Fitting an antibody to a DUF4313 domain

An antibody approaching this site on the DUF4313 domain-containing protein of Mammaliicoccus sciuri faces a mixed chemical problem. Aromatic and aliphatic side chains, which favor burial, lie among charged groups and backbone amides, which need water or a hydrogen-bonding partner. Every complex described here is a model, and every outcome is a prediction drawn from such models, with nothing measured.

The target sequence is: MLKVKFMNNEFELVKAKYNNGRLAILLAEEMDGMKMIAESISVNIPEARFFREMSGEDCENDCFVDHVDGFEYDEVIEWLLENDLIEPLKHFQAFGFAKSGFNNYIAVRFKEDKLKLMEDY

The starting antibody Fv is: VH: QVQLVESGGGVVQPGRSLRLSCAASGFTLRDDVMHWVRQAPGKGLEWVAVMVMFFNVADYVDSVKGRFTISRDNSKNTLYLQMNRLRAEDTAVYYCARSVLDDPDSDDPQLVLSIKVWGQGTTVTVSS VL: DIQMTQSPSSLSASVGDRVTITCRASQGIYIFLGWYQQKPGKAPKRLIYAASNLDSGVPSRFSGSGSGTEFTLTISSVQPEDFVTYYCLQFLEESLTFGGGTKVEIK

This is the structural model for those sequences.
């Protein structure tokens, strides 16, 4: 179980898979003995590829970061970095850039040791 | 109008330090990706360093790791390259460069980020 | 690291000639390649982004093609101002790499 504090509230980070097999990262809270999804950190953009996927690497720990209502996009990314959840964003194009609707999205790579602490949803 | 102006180049002895500056105008450093690129006399272009401004994260070509540090001052809209323990092979024109985000195909969600805006360069000469 | 092999290192041409410059990547980089022009004593100028997209203000005699590992810059009818140096640059991965450059000289 991986518990985190996101924007002054306590949650559990859980992992799942979208229908296309891509990683999903979600914030959960307990309500009446049940896990309820409060927010999605990830977003599925199936038509977009991860940059390292194009060079032949396995990208199972990669996902695009969602825009979370009420928060700046950089705040969510900074939160991921501050909690040591993702690989450092070095270099020019970290793990991917994509558009969907009216927004641009950045891909990140979650650390394997952190993913192992997250329960499946 | 977007401009990048480098300064701080000069002639120094091996082992000494220099700090290069890149003053940005016509835009505010935000979600930009900024680079230092160098060119030795009569040679090709070599990428030196990048700063991803959004995340305040930097990386370097292996030959300068541990010696060079890229940094910024948002209040001055300025990027820096601190160059320590300079060597003769660091002699070059140093360019500051800015990446832009392009949408190459409206039917494909893939975006690309590549260098477009360059400064005029500042010359660093390391000789005894 | 992704290595970029640019060829030729130099070529000679007459005004009006078709000029072709090639870059080969050591691994697949999809369309994450740009072409740059550099005049003596000046900073590089972007000509082509994402392998084939002409930057604004660049003359239509320039074109780029390729994806994956092999890329080509073509000048359909070289003009006097085109006798300068050209570089490719890969921007897929963490370490950016330039090709070695191609100097286009007047014959």
């Amino acid at each position: 179980m991986l518990k985190v504090k996101f924007m002054n509230n306590e949650f559990e980070l859980v992992k799942a898979k979208y229908n296309n097999g891509r990683l999903a990262i979600l914030l959960a809270e307990e309500m009446d003995g049940m896990k309820m999804i409060a927010e999605s950190i990830s977003v599925n953009i199936p038509e977009a590829r991860f940059f390292r996927e194009m060079s032949g690497e396995d990208c199972e720990n990669d996902c695009f970061v969602d825009h979370v209502d009420g928060f700046e996009y950089d705040e969510v990314i900074e939160w991921l970095l501050e909690n040591d959840l993702i690989e450092p964003l070095k270099h020019f194009q970290a793990f991917g850039f994509a558009k969907s609707g009216f927004n641009n999205y950045i891909a990140v790579r979650f650390k394997e040791d952190k993913l192992k602490l997250m329960e499946d949803y | 109008q977007v401009q990048l102006v480098e300064s701080g180049g000069g002639v120094v002895q091996p082992g000494r330090s220099l700090r290069l500056s890149c003053a940005a105008s016509g835009f505010t450093l935000r979600d930009d990706v900024m680079h230092w690129v160098r060119q030795a006399p009569g040679k090709g272009l070599e990428w030196v360093a990048v700063m991803v401004m959004f995340f305040n994260v930097a990386d370097y070509v292996d030959s300068v790791k541990g010696r060079f540090t890229i940094s910024r001052d948002n209040s001055k809209n300025t990027l820096y390259l601190q160059m320590n323990r300079l060597r003769a092979e660091d002699t070059a024109v140093y360019y500051c460069a800015r990446s832009v985000l392009d949408d190459p195909d409206s039917d494909d969600p893939q975006l690309v980020l590549s260098i477009k805006v360059w400064g005029q360069g500042t010359t660093v000469t390391v000789s005894s | 690291d992704i290595q970029m092999t640019q060829s030729p290192s130099s070529l000679s041409a007459s005004v009006g000639d078709r000029v072709t410059i090639t870059c080969r990547a050591s691994q697949g980089i999809y369309i994450f390649l740009g072409w740059y022009q550099q005049k003596p004593g000046k900073a590089p100028k972007r000509l082509i982004y994402a392998a084939s997209n002409l930057d604004s203000g660049v003359p239509s005699r320039f074109s780029g093609s390729g994806s994956g590992t092999e890329f080509t810059l073509t000048i359909s009818s070289v003009q006097p101002e085109d006798f300068v140096t050209y570089y490719c640059l890969q921007f897929l991965e963490e370490s950016l790499t330039f090709g070695g450059g191609t100097k286009v000289e007047i014959k």

Antibody residues are marked HC (heavy chain) or LC (light chain) and numbered sequentially along each chain. Unmarked residues belong to the target. Each step is compared with the template, the best design up to that point.

At the outset, HC CDR2 covers a nonpolar patch around I77, L89 and I106, while HC CDR3 runs along the F97–K99 strand. The light chain meets helical F51 and M54 and the H91–Q93 loop.

The first step combines HC Q110I with LC E94S and is about level with the template by the score. HC Q110, in CDR3, hydrogen-bonds to the backbone of R49 and F97 and touches M54, while LC E94 bonds to the H91 backbone. Isoleucine cannot make side-chain hydrogen bonds, but the variant has no reliable pose to show what replaces them. The template stays.

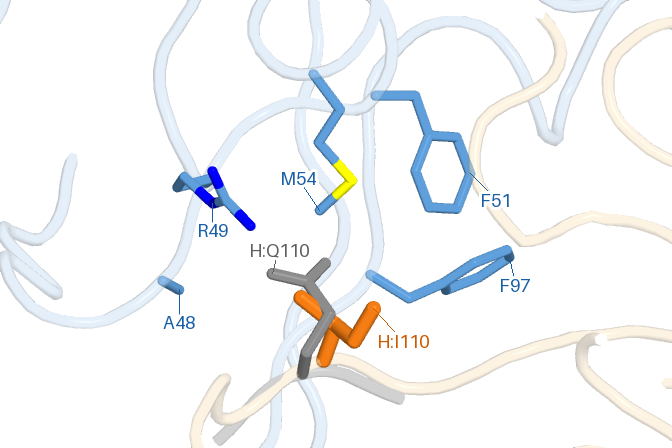
HC Q110I is shown near R49, M54 and F97, with the old side chain gray, the new one orange and target residues blue. These views use one predicted model apiece and draw its polar contacts as dashes; a bond that most other predictions lack is treated as absent in the text.

Next, HC F54T with HC S114N is computed to be unfavorable. HC F54, in CDR2, lies against Y73, D74, I77 and I106, whereas HC S114 has no lasting contact. Small, polar threonine plausibly covers this patch poorly, though the paired edits and an uncertain pose leave the cause open.

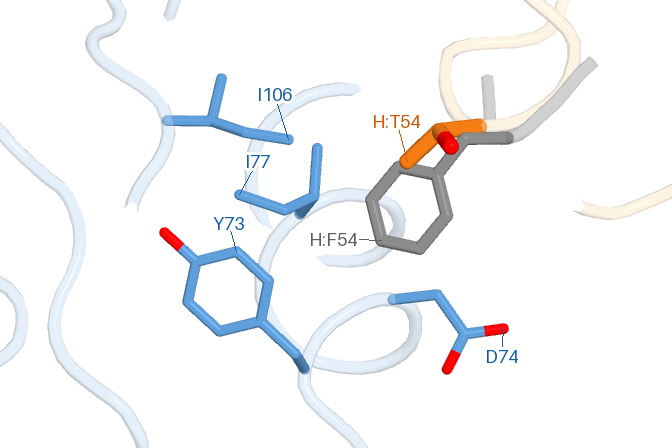
HC F54T is laid onto the earlier pose beside Y73, D74, I77 and I106.

The CDR3 pair HC D108E and HC L111D is predicted to bind more weakly. HC D108 only grazes E47 and K99, but HC L111 pairs its backbone with F97 and nestles against F97, A98, K99 and N104. A carboxylate would be costly to desolvate there, although the variant yields no dependable pose to confirm this.

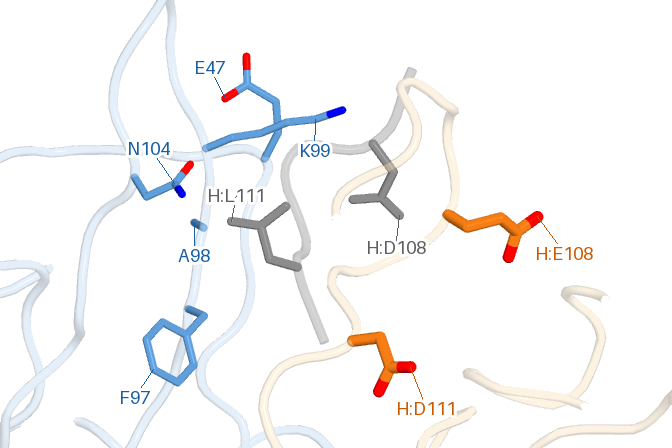
HC L111D and HC D108E are laid onto the earlier pose near E47, F97, K99 and N104.

Together, HC D103E, HC Q110N and LC E94H are superior by the score and enter the template. HC E103 gives up the aspartate's salt bridge to K99, which is evidently dispensable in this combination. The shorter amide of HC N110 keeps the R49 backbone bond and M54 contact, adding A48 but lacking the F97 bond in this model. LC H94 shifts its backbone partner from H91 to K90. Elsewhere, LC F32 gains Q93, while HC F54 loses Y73 and D74. No single edit can take the credit.

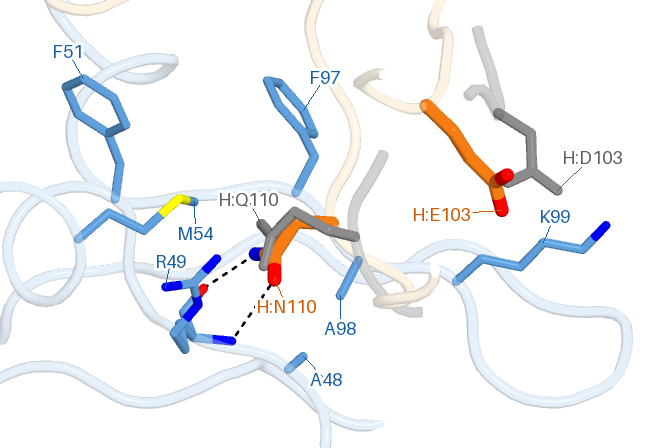
HC Q110N and HC D103E are shown with A48, R49, M54, F97 and K99.

The set HC L113I, LC F32S and LC E93D leaves the score essentially unchanged and is not retained. HC I113 still touches F92 and Q93 but loses leucine's F97 contact and Q93 bond. LC S32, in CDR1, relinquishes the ring's contacts with F51 and Q93. LC D93 trades contact with H91 for a salt bridge to R52, which may offset these losses.

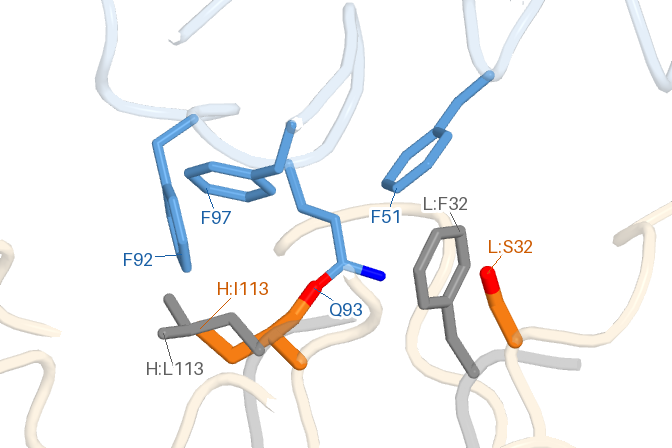
HC L113I and LC F32S are shown with F51, F92, Q93 and F97.

With HC D108A, LC F32S and LC F91S, the design is predicted to bind far more weakly, and no pose is well defined. HC D108 merely brushes R49, but the replaced rings both adjoin Q93, to which LC F91 makes a backbone hydrogen bond. Since LC F32S was tolerated in the preceding combination, suspicion falls on LC F91S or on losing both rings at once.

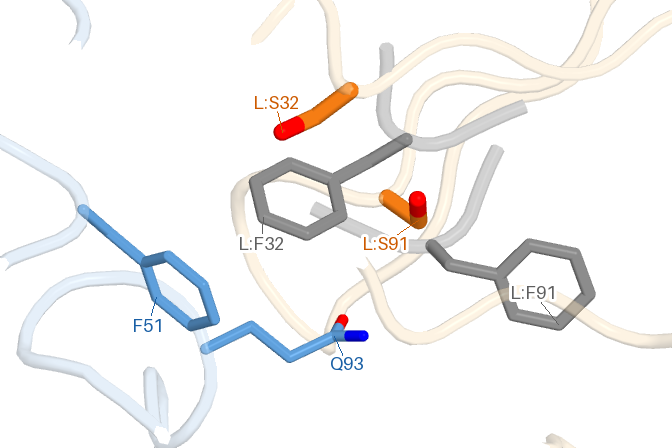
LC F32S and LC F91S are shown near F51 and Q93.

HC F54L alone is computed to be favorable and is carried forward. In the template the phenyl ring reaches only I106, whereas leucine contacts Y73, D74, I77 and I106. A branched, flexible side chain apparently settles against this helix better than a flat ring, while offering more nonpolar surface than threonine.

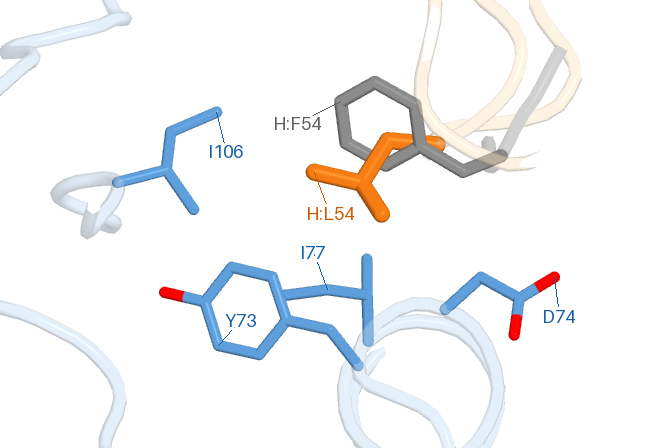
HC F54L is shown against Y73, D74, I77 and I106.

The edits HC P109G, HC N110R and LC H94E are markedly inferior by the score. In the template, HC P109 rests on E47 and A48 and pairs its backbone with K99, HC N110 bonds to the R49 backbone, and LC H94 lies along K90–F92. Glycine may loosen the loop, and arginine brings bulk and like charge near R49. Without a trustworthy pose, these remain conjectures.

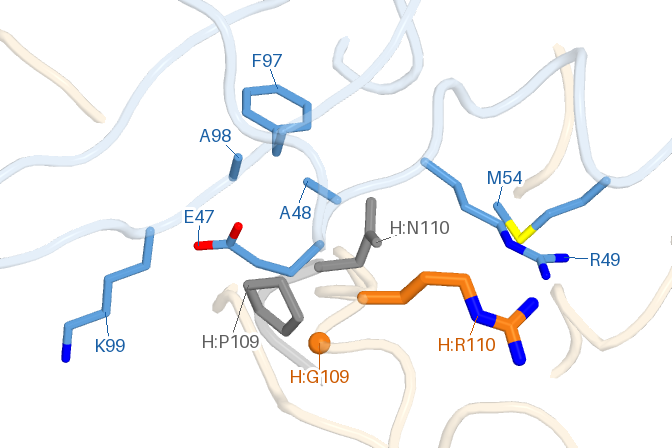
HC N110R and HC P109G are shown near E47, A48, R49, M54 and K99.

Pairing HC R30G with HC L101F is computed to be unfavorable. Glycine in CDR1 removes arginine's contact with E72 and its salt bridge to D74. HC F101 keeps F97 but loses N104, and HC L54 slips off I77. Lost charge complementarity on this acidic stretch is a reasonable explanation, though either edit could be responsible.

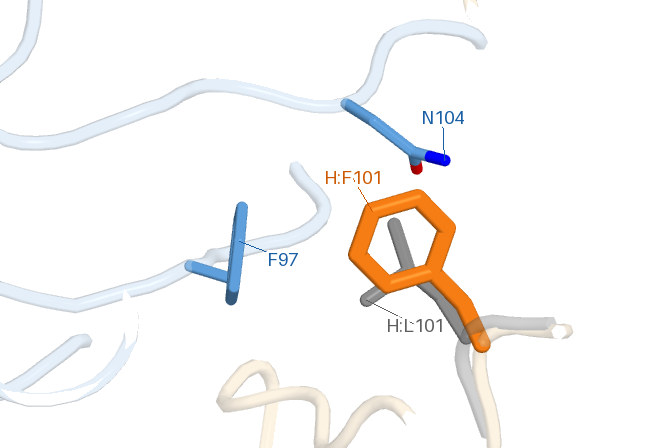
HC L101F is shown beside F97 and N104.

On its own, HC L111Y is predicted to bind much more weakly. Leucine's backbone pairing and close fit along F97–K99 give way to a model with no settled pose. Taken with the aspartate variant, this suggests a niche for a moderate aliphatic side chain that accepts neither charge nor a large ring.

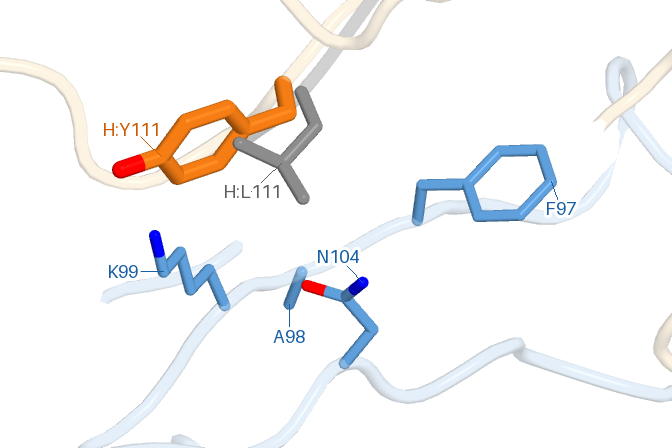
HC L111Y is shown with F97, A98, K99 and N104.

The single edit HC F55M is inferior by the score. Methionine preserves this CDR2 position's contacts with I77, L89 and I106 but loses F95. A broad, rigid ring probably fills the hydrophobic hollow better than a slender chain does.

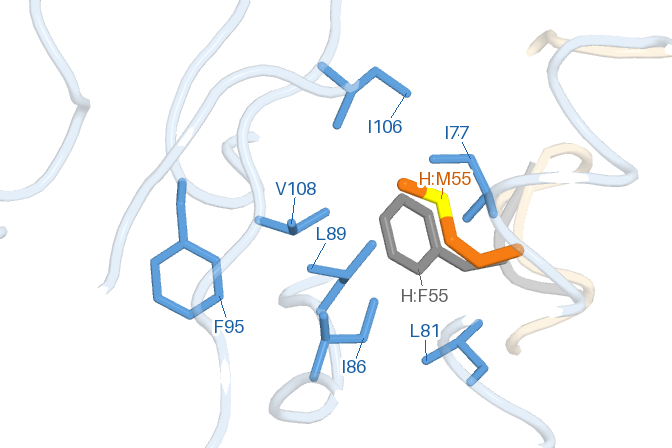
HC F55M is shown among I77, L81, L89, F95 and I106.

HC D31S with LC L92F is computed to be strongly favorable, and both join the template. Neither residue at HC position 31 holds a steady contact. LC F92, in CDR3, keeps leucine's contact with F51, adds H91 and forms a backbone-to-backbone hydrogen bond with the target's F92. HC H35, LC F91 and LC L96 also close around that target ring, although HC V52 leaves it and LC H94 loses its K90 bond. The new phenylalanine plausibly seats the loop more snugly, but removing a negative charge near D74 may contribute too.

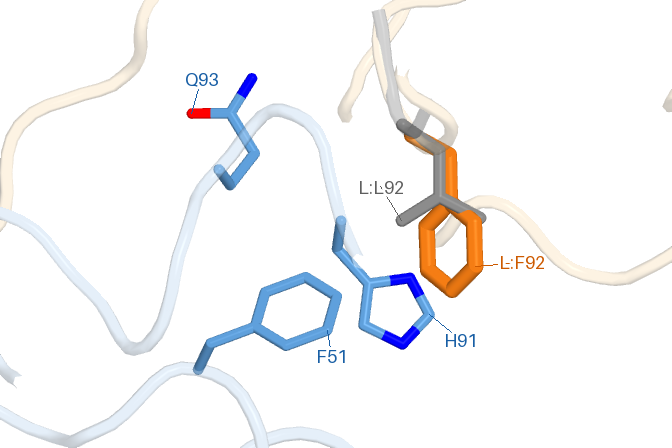
LC L92F is shown with F51, H91 and Q93.

The combination of HC F55L, HC L101V and LC F91W is predicted to bind far more weakly. HC L55 retains I77 and L89 but misses L81, I106 and V108, and HC V101 loses N104. LC W91 touches H91 in place of F92 and drops the Q93 bond. The whole pose moves, breaking the HC R30 salt bridge to D74 while LC E93 gains one to R52. An underfilled hollow and an oversized indole could both be involved.

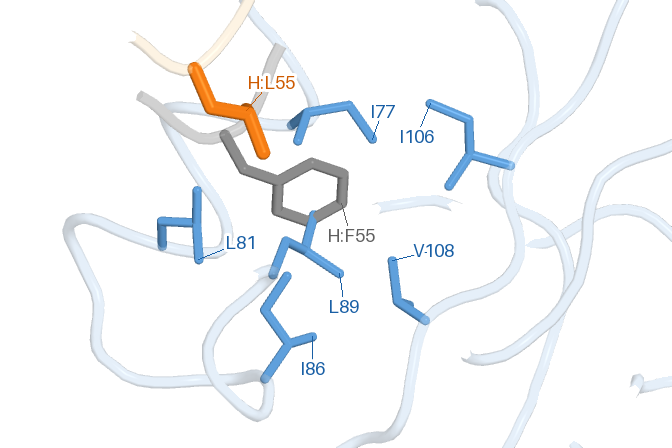
HC F55L is shown among I77, L81, L89, I106 and V108.

HC N110H alone is computed to be strongly unfavorable. Asparagine in this template touches A48, R49 and M54 and bonds to the backbone of both R49 and F97, whereas histidine keeps only M54. The imidazole seems ill shaped for this space. Lost hydrogen bonds may not be the whole cause, since the uncertain isoleucine variant held level in an earlier background.

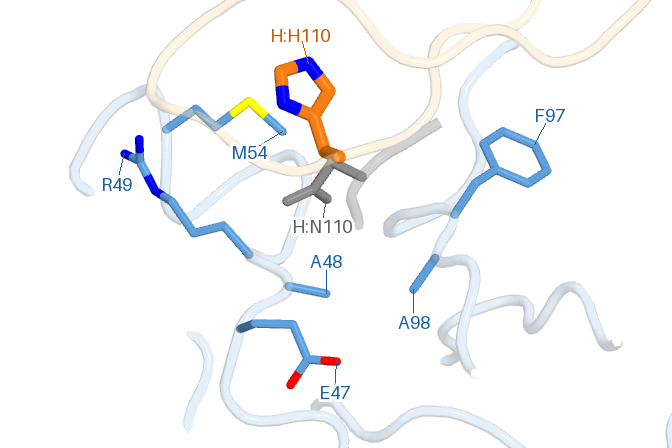
HC N110H is shown near A48, R49, M54 and F97.

LC F91Y with LC S95R is far inferior by the score. Tyrosine keeps the F92 contact and Q93 bond, and LC position 95 remains without a steady partner. HC N110 loses its F97 bond, but the contacts scarcely explain so large a decline.

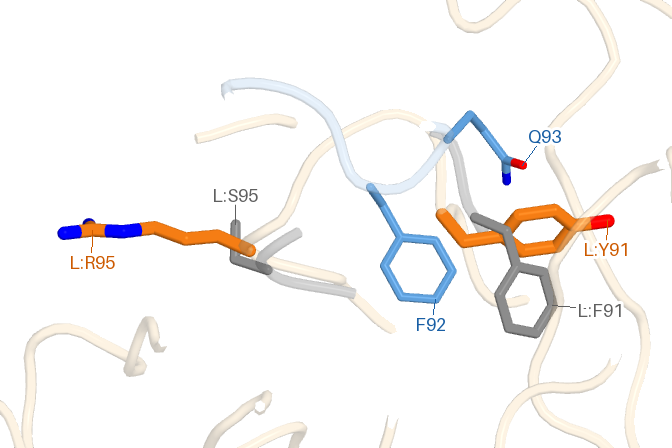
LC F91Y and LC S95R are shown near F92 and Q93.

The best design carries HC D31S, HC F54L, HC D103E, HC Q110N, LC L92F and LC E94H. It has a confidently modeled interface and is predicted to bind far more tightly than the starting antibody.

Its sequence is: VH: QVQLVESGGGVVQPGRSLRLSCAASGFTLRSDVMHWVRQAPGKGLEWVAVMVMLFNVADYVDSVKGRFTISRDNSKNTLYLQMNRLRAEDTAVYYCARSVLDEPDSDDPNLVLSIKVWGQGTTVTVSS VL: DIQMTQSPSSLSASVGDRVTITCRASQGIYIFLGWYQQKPGKAPKRLIYAASNLDSGVPSRFSGSGSGTEFTLTISSVQPEDFVTYYCLQFFEHSLTFGGGTKVEIK

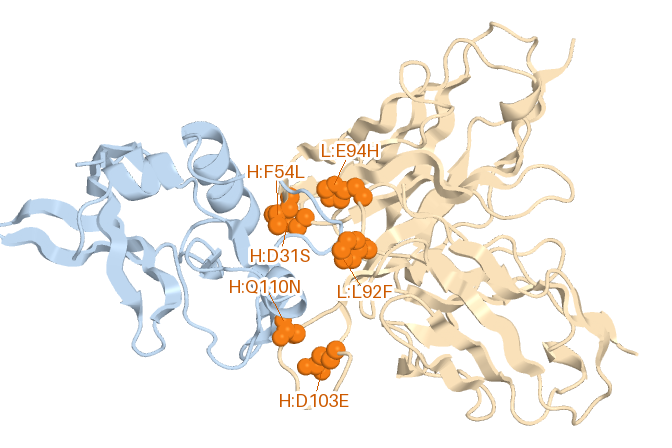
The final complex shows the target in pale blue, the antibody in pale orange and the changed side chains as orange spheres.

For this target, the predictions favor nonpolar side chains of carefully matched shape: leucine at HC 54 against the Y73–I77 helix, phenylalanine at HC 55 in the neighboring hollow, and leucine at HC 111 along the F97–K99 strand. Between them and the light chain, a compact amide at HC 110 suits the R49 and F97 backbone. With less certainty, because the edits came in groups, they favor phenylalanine at LC 91 and LC 92 and histidine at LC 94 around the K90–Q93 loop, along with proline at HC 109, leucine at HC 101 and arginine at HC 30 facing D74. They disfavor smaller side chains at HC 55, histidine or arginine at HC 110, and charge or aromatic bulk at HC 111.